# Mutating an antibody against an acidic site on glycine cleavage system H protein

How do you bind a surface where carboxylates sit among small hydrophobic side chains and exposed backbone? Covering a polar group strips away its water, and the binder has to repay that cost while fitting the nonpolar patches alongside. This is the problem posed by the lipoyl-binding domain of glycine cleavage system H protein from Neisseria meningitidis serogroup B.

Target sequence: TITVGITHHAQELLGDIVFVELPEVGANLAAEEQAGVVESVKAASDVYAPIAGEVVAVNEDLPSAPETANSDPYGAGWFFKLK

Starting antibody Fv: VH: QVQLQQSGPRLVRPSQTLSLTCAISGDSITSRFVFWSWIRQSPSRGLEWLGRTAAFTSLRNDYAVSVKSRITVNPDTSRNQFTLQLNSVTPEDTALYYCARRIHTEGANYLEYWGQGTLVTVSS VL: QSALTQPASVSGSPGQSITISCTGTSSNIGRYDVVSWYQQHPDKAPKVLLYDVSSRASGVSSRFSGSKSGNTASLTISGLQAEDQADYHCSSADDSARDVFGGGTKLTVL

Predicted complex (target, then binder):
Amino acid sequence: TITVGITHHAQELLGDIVFVELPEVGANLAAEEQAGVVESVKAASDVYAPIAGEVVAVNEDLPSAPETANSDPYGAGWFFKLK
Amino acid sequence: QVQLQQSGPRLVRPSQTLSLTCAISGDSITSRFVFWSWIRQSPSRGLEWLGRTAAFTSLRNDYAVSVKSRITVNPDTSRNQFTLQLNSVTPEDTALYYCARRIHTEGANYLEYWGQGTLVTVSS
Amino acid sequence: QSALTQPASVSGSPGQSITISCTGTSSNIGRYDVVSWYQQHPDKAPKVLLYDVSSRASGVSSRFSGSKSGNTASLTISGLQAEDQADYHCSSADDSARDVFGGGTKLTVL
């Protein structure tokens, strides 16, 4: 199981994140397939699956508190999990 | 080569809905990392951002706080256009309305292409 | 009321340099390098001159330059020419990624 967060995304693009779109649980993604969208004040960008797999969990707290992706990227700021 | 062509009525009565359309040529409304925006201009307030839509994601609309209770911006991917609806207008909504293509990428954040403008008068 | 403050008017003579200021807050200009400037001639739509503080849009003369310090962005026009007479608008983004504008500056070339 792989946890995907901003460490797999271009960190220098991310200032203050204002919007996150996450994949659906149960989706089957190819490696490098677009899985979601992140928007900061400076840019919008895709979030890609780093490997092929099934989405088994998404961070349901993140859309309501997208700034958590910046403030706690290795903790509460995770995006989704692949198996 | 991108062009934005506006259409819609120029006179609207108070309490009615102002509706404008912006047709896009030379680009697709689904182009990634752009927002399709509405801005208005009046002598008293200058340029005022009203809202935007995007069709490259699960419909990411956002609106200015001052109008958010009355405004809707919708993409129409089949016609490659987007619309502004502003409900319950008053004479204070009299303005020159512009649509614009807003690029939103690292190193490029601005209103790149503007429509020709539509002067809308709200009057009895 | 405009979210960003610009002088209502500025003037200059041909060949001189002028600067137009645009003051915001620590929540927009002071926080992000998202600053753009638009030139608007009478009866025309605005046209972008500068974006991301200092980058010139395609086809824009190097006489136009931009900078910022703290909460204030500046547009400088060097070698002022008659055709520079126009309205100038600054824009930034706030911390909700919404566009905000200054009130506009009328430049008169005397």
């Amino acid at each position: 199981t792989i946890t995907v967060g901003i460490t797999h995304h271009a960190q220098e693009l991310l200032g203050d994140i204002v919007f996150v779109e996450l994949p659906e649980v149960g989706a089957n993604l190819a490696a490098e397939e677009q899985a979601g969208v992140v928007e900061s004040v400076k840019a919008a960008s895709d979030v890609y699956a780093p490997i092929a797999g099934e989405v088994v969990a998404v961070n349901e707290d993140l859309p309501s508190a997208p700034e958590t992706a910046n403030s706690d990227p290795y903790g509460a700021g995770w995006f989704f999990k692949l198996k | 080569q991108v062009q934005l062509q506006q259409s819609g009525p120029r006179l609207v009565r108070p309490s009615q809905t102002l509706s404008l359309t912006c047709a896009i040529s030379g680009d697709s409304i689904t182009s990634r990392f752009v927002f399709w925006s509405w801005i208005r201009q009046s002598p008293s307030r200058g340029l005022e951002w009203l809202g935007r839509t995007a069709a490259f994601t699960s419909l990411r609309n956002d609106y200015a706080v001052s109008v958010k209770s009355r405004i809707t911006v919708n993409p129409d991917t089949s016609r490659n256009q987007f619309t502004l609806q502003l409900n319950s207008v008053t004479p204070e909504d009299t303005a020159l309305y512009y649509c614009a293509r807003r690029i939103h990428t690292e190193g490029a954040n601005y209103l790149e292409y503007w429509g020709q403008g539509t002067l809308v008068t709200v009057s009895s | 009321q405009s979210a960003l403050t610009q002088p209502a008017s500025v003037s200059g003579s041909p060949g001189q340099s002028i600067t137009i200021s645009c003051t915001g807050t620590s929540s927009n200009i002071g926080r992000y390098d998202v600053v753009s400037w638009y030139q608007q001639h009478p009866d025309k739509a605005p046209k972008v001159l500068l974006y991301d503080v200092s980058s010139r849009a395609s086809g824009v003369s190097s006489r136009f330059s931009g900078s910022k310090s703290g909460n204030t962005a500046s547009l400088t026009i060097s070698g002022l020419q008659a055709e520079d007479q126009a309205d100038y608008h600054c824009s930034s983004a706030d911390d909700s990624a919404r566009d905000v504008f200054g009130g506009g500056t009328k430049l008169t070339v005397l």

All structures and outcomes here are computed predictions, untested by experiment. Antibody residues carry HC (heavy chain) or LC (light chain), and the rest are the target's. Numbering is sequential along each chain.

At the start, HC R52 and HC R60 form salt bridges with target E39, HC R32 with D46, and LC R31 with D16. HC H104, in CDR-H3, lies along target S40 to A44, hydrogen bonding to the backbone.

## Design 1: HC S58->H, HC H104->V, LC A97->W

HC S58->H, HC H104->V and LC A97->W give looser predicted binding than the start, which is retained. Previously, HC S58 hydrogen bonds to E21, HC H104 to the S40 and A44 backbone, and LC A97 rests against V41. The mutant cannot be placed reliably, so its contacts cannot explain the loss.

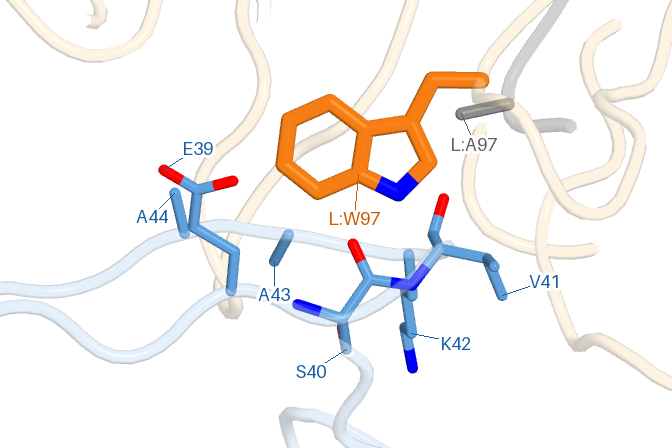
LC A97->W near target E39 to A44, with the old binder laid onto the new pose (old side chain gray, new orange, target blue). Only one of the repeated predictions is pictured each time, with dashes for its possible hydrogen bonds; the text goes by what most predictions agree on, which may be fewer bonds.

## Design 2: HC A108->G, LC D95->S

The variant with HC A108->G and LC D95->S is predicted to bind more strongly, and both mutations carry forward. HC 108 has no stable contact either way, and LC 95 still only grazes V18 and V41, but HC N109 gains a hydrogen bond to the V41 backbone. Glycine may let CDR-H3 adjust, or losing a negative charge may suit this acidic site.

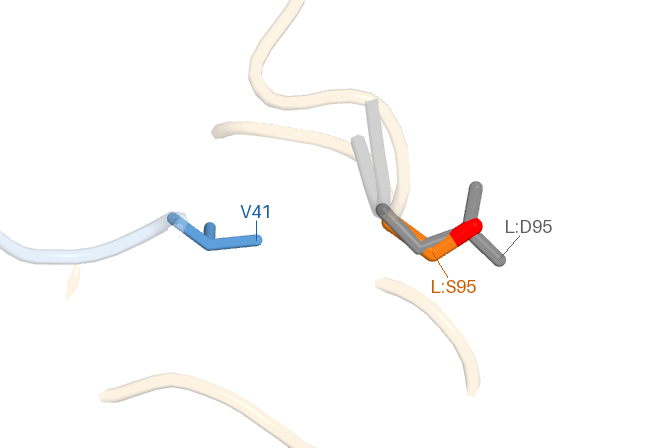
LC D95->S beside target V41.

## Design 3: HC H104->K, HC T105->V, LC S96->K

The variant with HC H104->K, HC T105->V and LC S96->K is expected to bind more tightly than the best design so far, and all three are kept. HC K104 preserves histidine's backbone hydrogen bonds and adds a salt bridge to E39, while LC V34 gains packing against V41. HC 105 and LC 96 remain peripheral. Lysine's long chain can pack while delivering charge, a plausible source of the gain, though it is not tested alone.

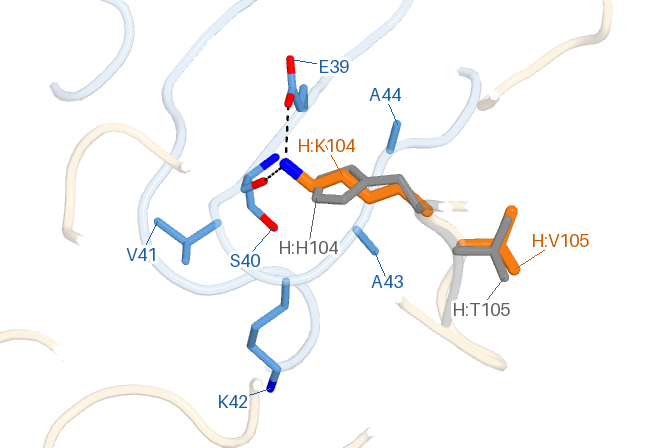
HC H104->K and HC T105->V along target E39 to A44.

## Design 4: HC S58->K, HC L59->P, LC N28->D

For HC S58->K, HC L59->P and LC N28->D, predicted affinity is similar, so design 3 stays. In CDR-H2, HC K58 keeps the backbone hydrogen bond to E21 and adds a salt bridge to E24. The other two positions make no lasting contact, and LC A97 loses its packing on V41. An extra salt bridge does not guarantee a better design.

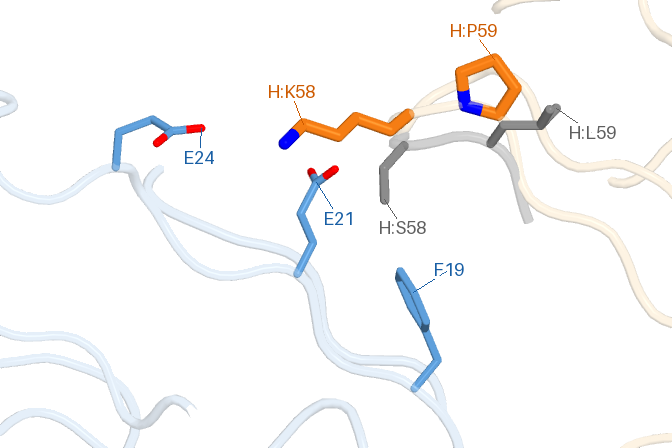
HC S58->K and HC L59->P near target F19, E21 and E24.

## Design 5: HC S58->K, HC Y110->L, HC E112->D

With design 3 as the baseline, HC S58->K, HC Y110->L and HC E112->D leave predicted affinity about level, and none is kept. This time HC K58 adds packing against E21 without bridging to E24, suggesting that its charged tip is mobile. Neither HC 110 nor HC 112 steadily touches the target, before or after.

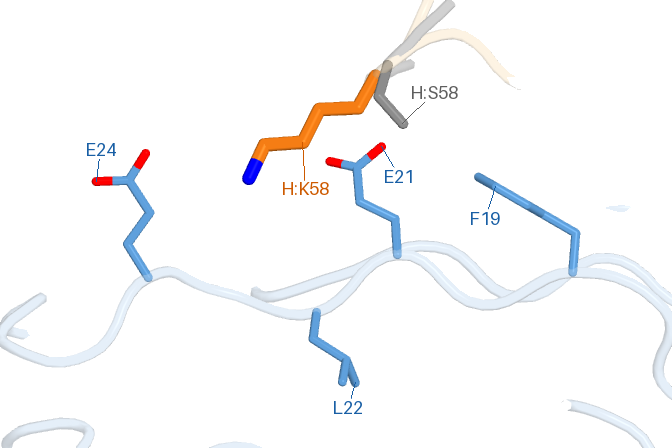
HC S58->K with target F19, E21, L22 and E24.

## Design 6: HC F33->M, HC R60->F, LC A97->L

Combining HC F33->M, HC R60->F and LC A97->L greatly hurts predicted binding, so design 3 stays. The mutations remove an aromatic ring lying on A44 to D46, remove a salt-bridge partner of E39, and enlarge a side chain touching V18 and V41. Any could be costly, but with no reliable bound structure the cause remains open.

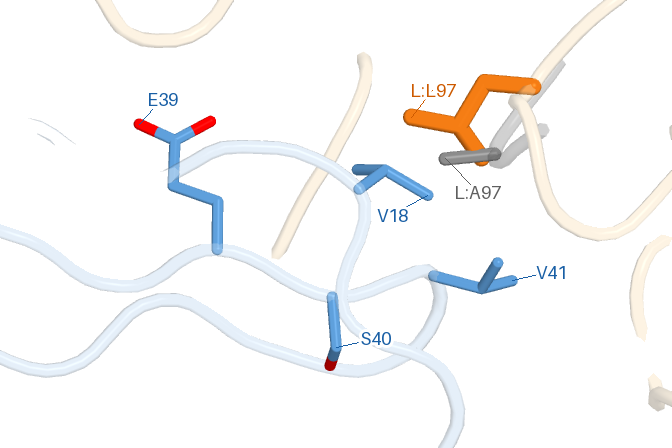
LC A97->L near target V18 and E39 to V41.

## Design 7: HC S31->R, HC S58->K, HC Y110->L

HC S31->R, HC S58->K and HC Y110->L give tighter predicted binding, making this the best design so far. HC K58 bridges to E24, and HC K104 replaces HC N109 in hydrogen bonding to the V41 backbone. HC R31 and HC L110, like their predecessors, have no stable contacts.

Design 5 shares two of these mutations without improving, which points to adding HC R31 or retaining HC E112. Long-range attraction between arginine and the acidic surface is one possible explanation.

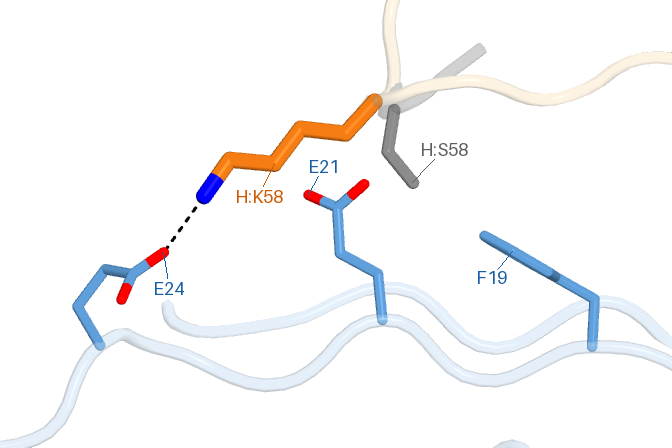
HC S58->K beside target F19, E21 and E24.

## Design 8: HC F35->H, HC R52->Y, LC Y32->I

The variant with HC F35->H, HC R52->Y and LC Y32->I is expected to bind about as strongly as design 7, which stays. HC 52 loses its salt bridge to E39, while HC 35 trades packing on E39 for a hydrogen bond. LC I32 keeps V41 but releases D16. The new hydrogen bond, together with HC K104, may keep E39 adequately paired.

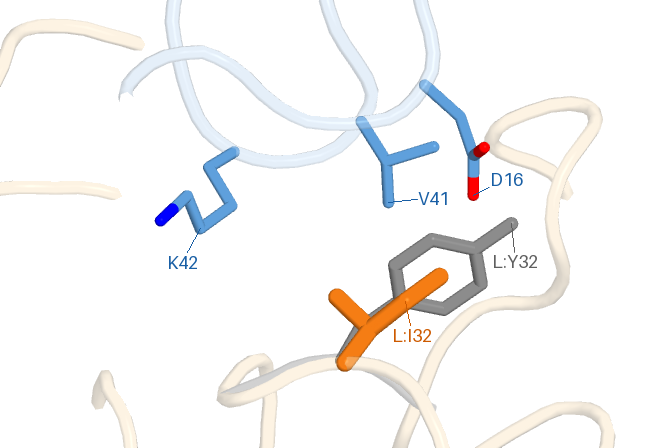
LC Y32->I with target D16, V41 and K42.

## Design 9: HC A55->L, HC T57->S, HC K104->H

Taken together, HC A55->L, HC T57->S and HC K104->H are predicted to loosen binding greatly, and are discarded. HC H104 offers E39 a hydrogen bond in place of a salt bridge and loses the bond to the V41 backbone. HC 57 swaps packing on F19 and V37 for a hydrogen bond to E21, while HC 55 stays out of steady contact. Mostly neutral histidine may be a poorer partner for E39, though the lost packing could also matter.

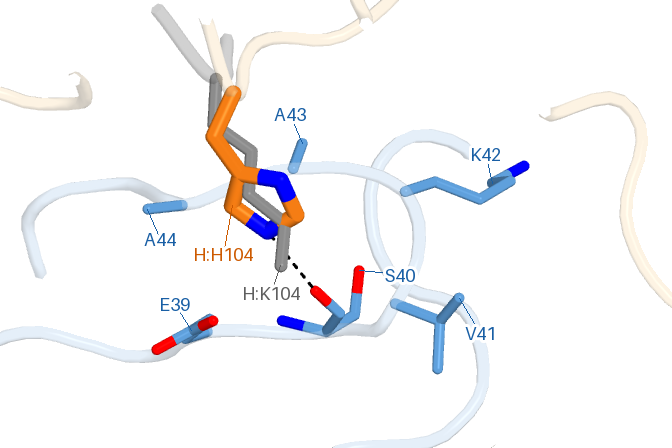
HC K104->H along target E39 to A44.

## Design 10: HC R32->K, HC K58->Y

For HC R32->K and HC K58->Y, predicted affinity is lower than for design 7, so neither is kept. HC K32 still bridges to D46, but neighboring HC F33 loses its packing there. HC Y58 packs on E21 without the backbone bond and reduces the E24 salt bridge to a hydrogen bond. Either the lost charge or the loss of arginine's broad, flat tip could be responsible.

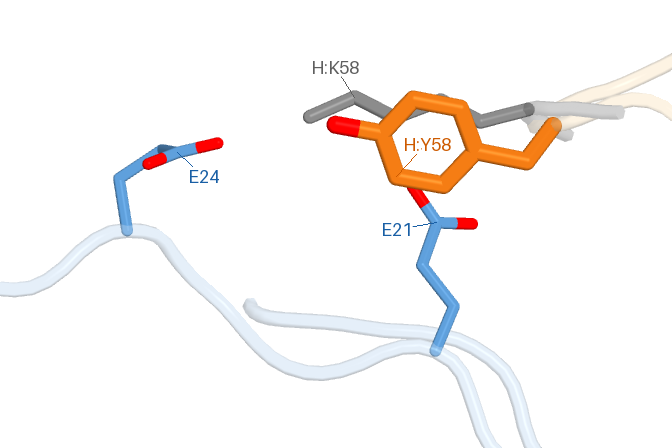
HC K58->Y near target E21 and E24.

## Design 11: HC N109->S, LC K96->Y

Against the best design so far, HC N109->S and LC K96->Y lower predicted affinity and are dropped. Serine, perhaps too short, loses asparagine's hydrogen bond to the K42 backbone. LC 96 still only brushes V18 but gives up a positive charge. HC K58 also loses its bonds to E21 and E24, so the effect may extend beyond the mutated sites.

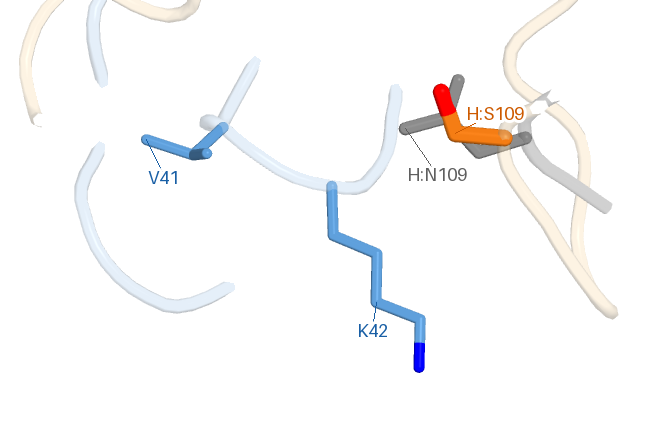
HC N109->S beside target V41 and K42.

## Design 12: HC F33->Y, HC K104->H, HC E112->Q

The combination of HC F33->Y, HC K104->H and HC E112->Q badly hurts modelled binding, so design 7 stays. HC Y33 keeps its packing and adds a hydrogen bond to D46, while HC 112 remains uninvolved. However, HC 104 loses its salt bridge to E39, HC K58 its bridge to E24, and LC V34 its packing on V41 and K42. The echo of design 9 casts suspicion on histidine.

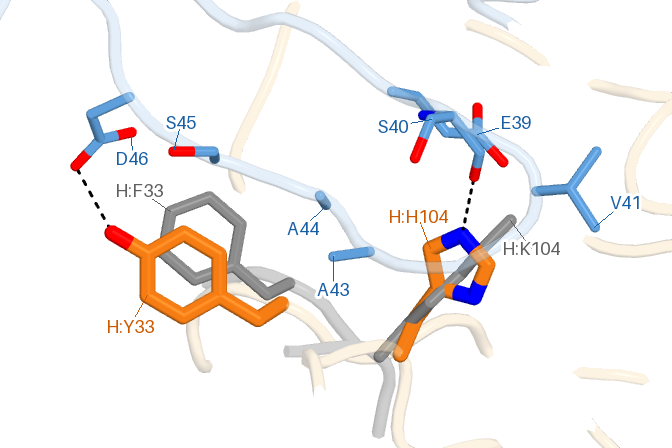
HC K104->H and HC F33->Y near target E39 to V41 and A43 to D46.

## Design 13: HC T57->R, HC K104->V, LC V34->E

HC T57->R, HC K104->V and LC V34->E give far looser predicted binding and are not kept. HC R57 leaves F19 and V37 for a salt bridge to E21 and a hydrogen bond to Q34, and LC E34 still packs on V41 and K42. HC V104 retains only packing on A43. Short, branched valine probably cannot support lysine's polar network, although the other mutations may contribute.

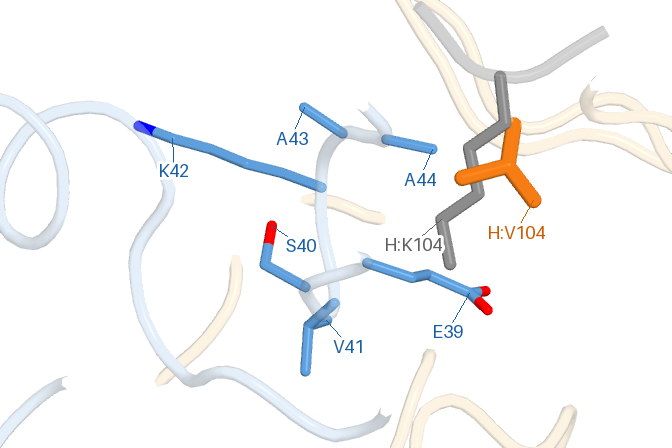
HC K104->V along target E39 to A44.

## Design 14: HC R32->N, HC F33->L, LC K96->M

The variant with HC R32->N, HC F33->L and LC K96->M is expected to bind slightly less strongly, and is set aside. D46 now has a hydrogen bond from HC 32 instead of a salt bridge, and HC L33 covers only A44 and S45. LC 96 remains marginal, while HC E106 approaches the like-charged target E12. A weaker hold on D46 may account for the small loss.

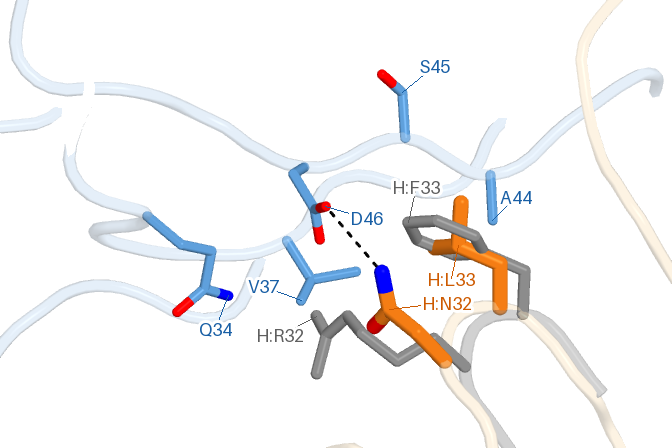
HC F33->L and HC R32->N near target Q34, V37 and A44 to D46.

## What this target wants from a binder

Design 7 is the best overall, with a confidently modelled interface and far better predicted binding than the start. It carries HC S31->R, HC S58->K, HC H104->K, HC T105->V, HC A108->G, HC Y110->L, LC D95->S and LC S96->K.

Final sequence: VH: QVQLQQSGPRLVRPSQTLSLTCAISGDSITRRFVFWSWIRQSPSRGLEWLGRTAAFTKLRNDYAVSVKSRITVNPDTSRNQFTLQLNSVTPEDTALYYCARRIKVEGGNLLEYWGQGTLVTVSS VL: QSALTQPASVSGSPGQSITISCTGTSSNIGRYDVVSWYQQHPDKAPKVLLYDVSSRASGVSSRFSGSKSGNTASLTISGLQAEDQADYHCSSADSKARDVFGGGTKLTVL

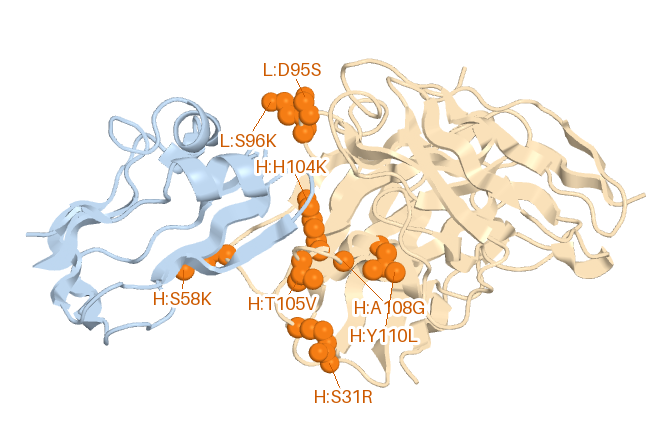
The final complex, with the target pale blue, the binder pale orange and side chains that differ from the start as orange spheres.

The predictions most clearly favor lysine at HC 104, where it pairs with E39 and hydrogen bonds to the backbone of S40, V41 and A44. Around it, the favored design sets positive side chains against carboxylates: HC R32 at D46, HC K58 at E24, LC R31 at D16, and the apparently replaceable HC R52 at E39. HC N109 supplies an amide for the K42 backbone. Packing comes from aromatic HC F33 on A44 to D46, compact HC T57 on F19 and V37, and LC Y32, LC V34 and LC A97 around V41 and V18.

The predictions disfavor histidine or valine at HC 104, bulky residues at LC 97, and generally the loss of positive charge. Because every mutation is tested alongside others, these preferences remain inferences. The favored approach is to preserve the network along E39 to A44, since new contacts elsewhere do not rescue the designs that give up HC K104.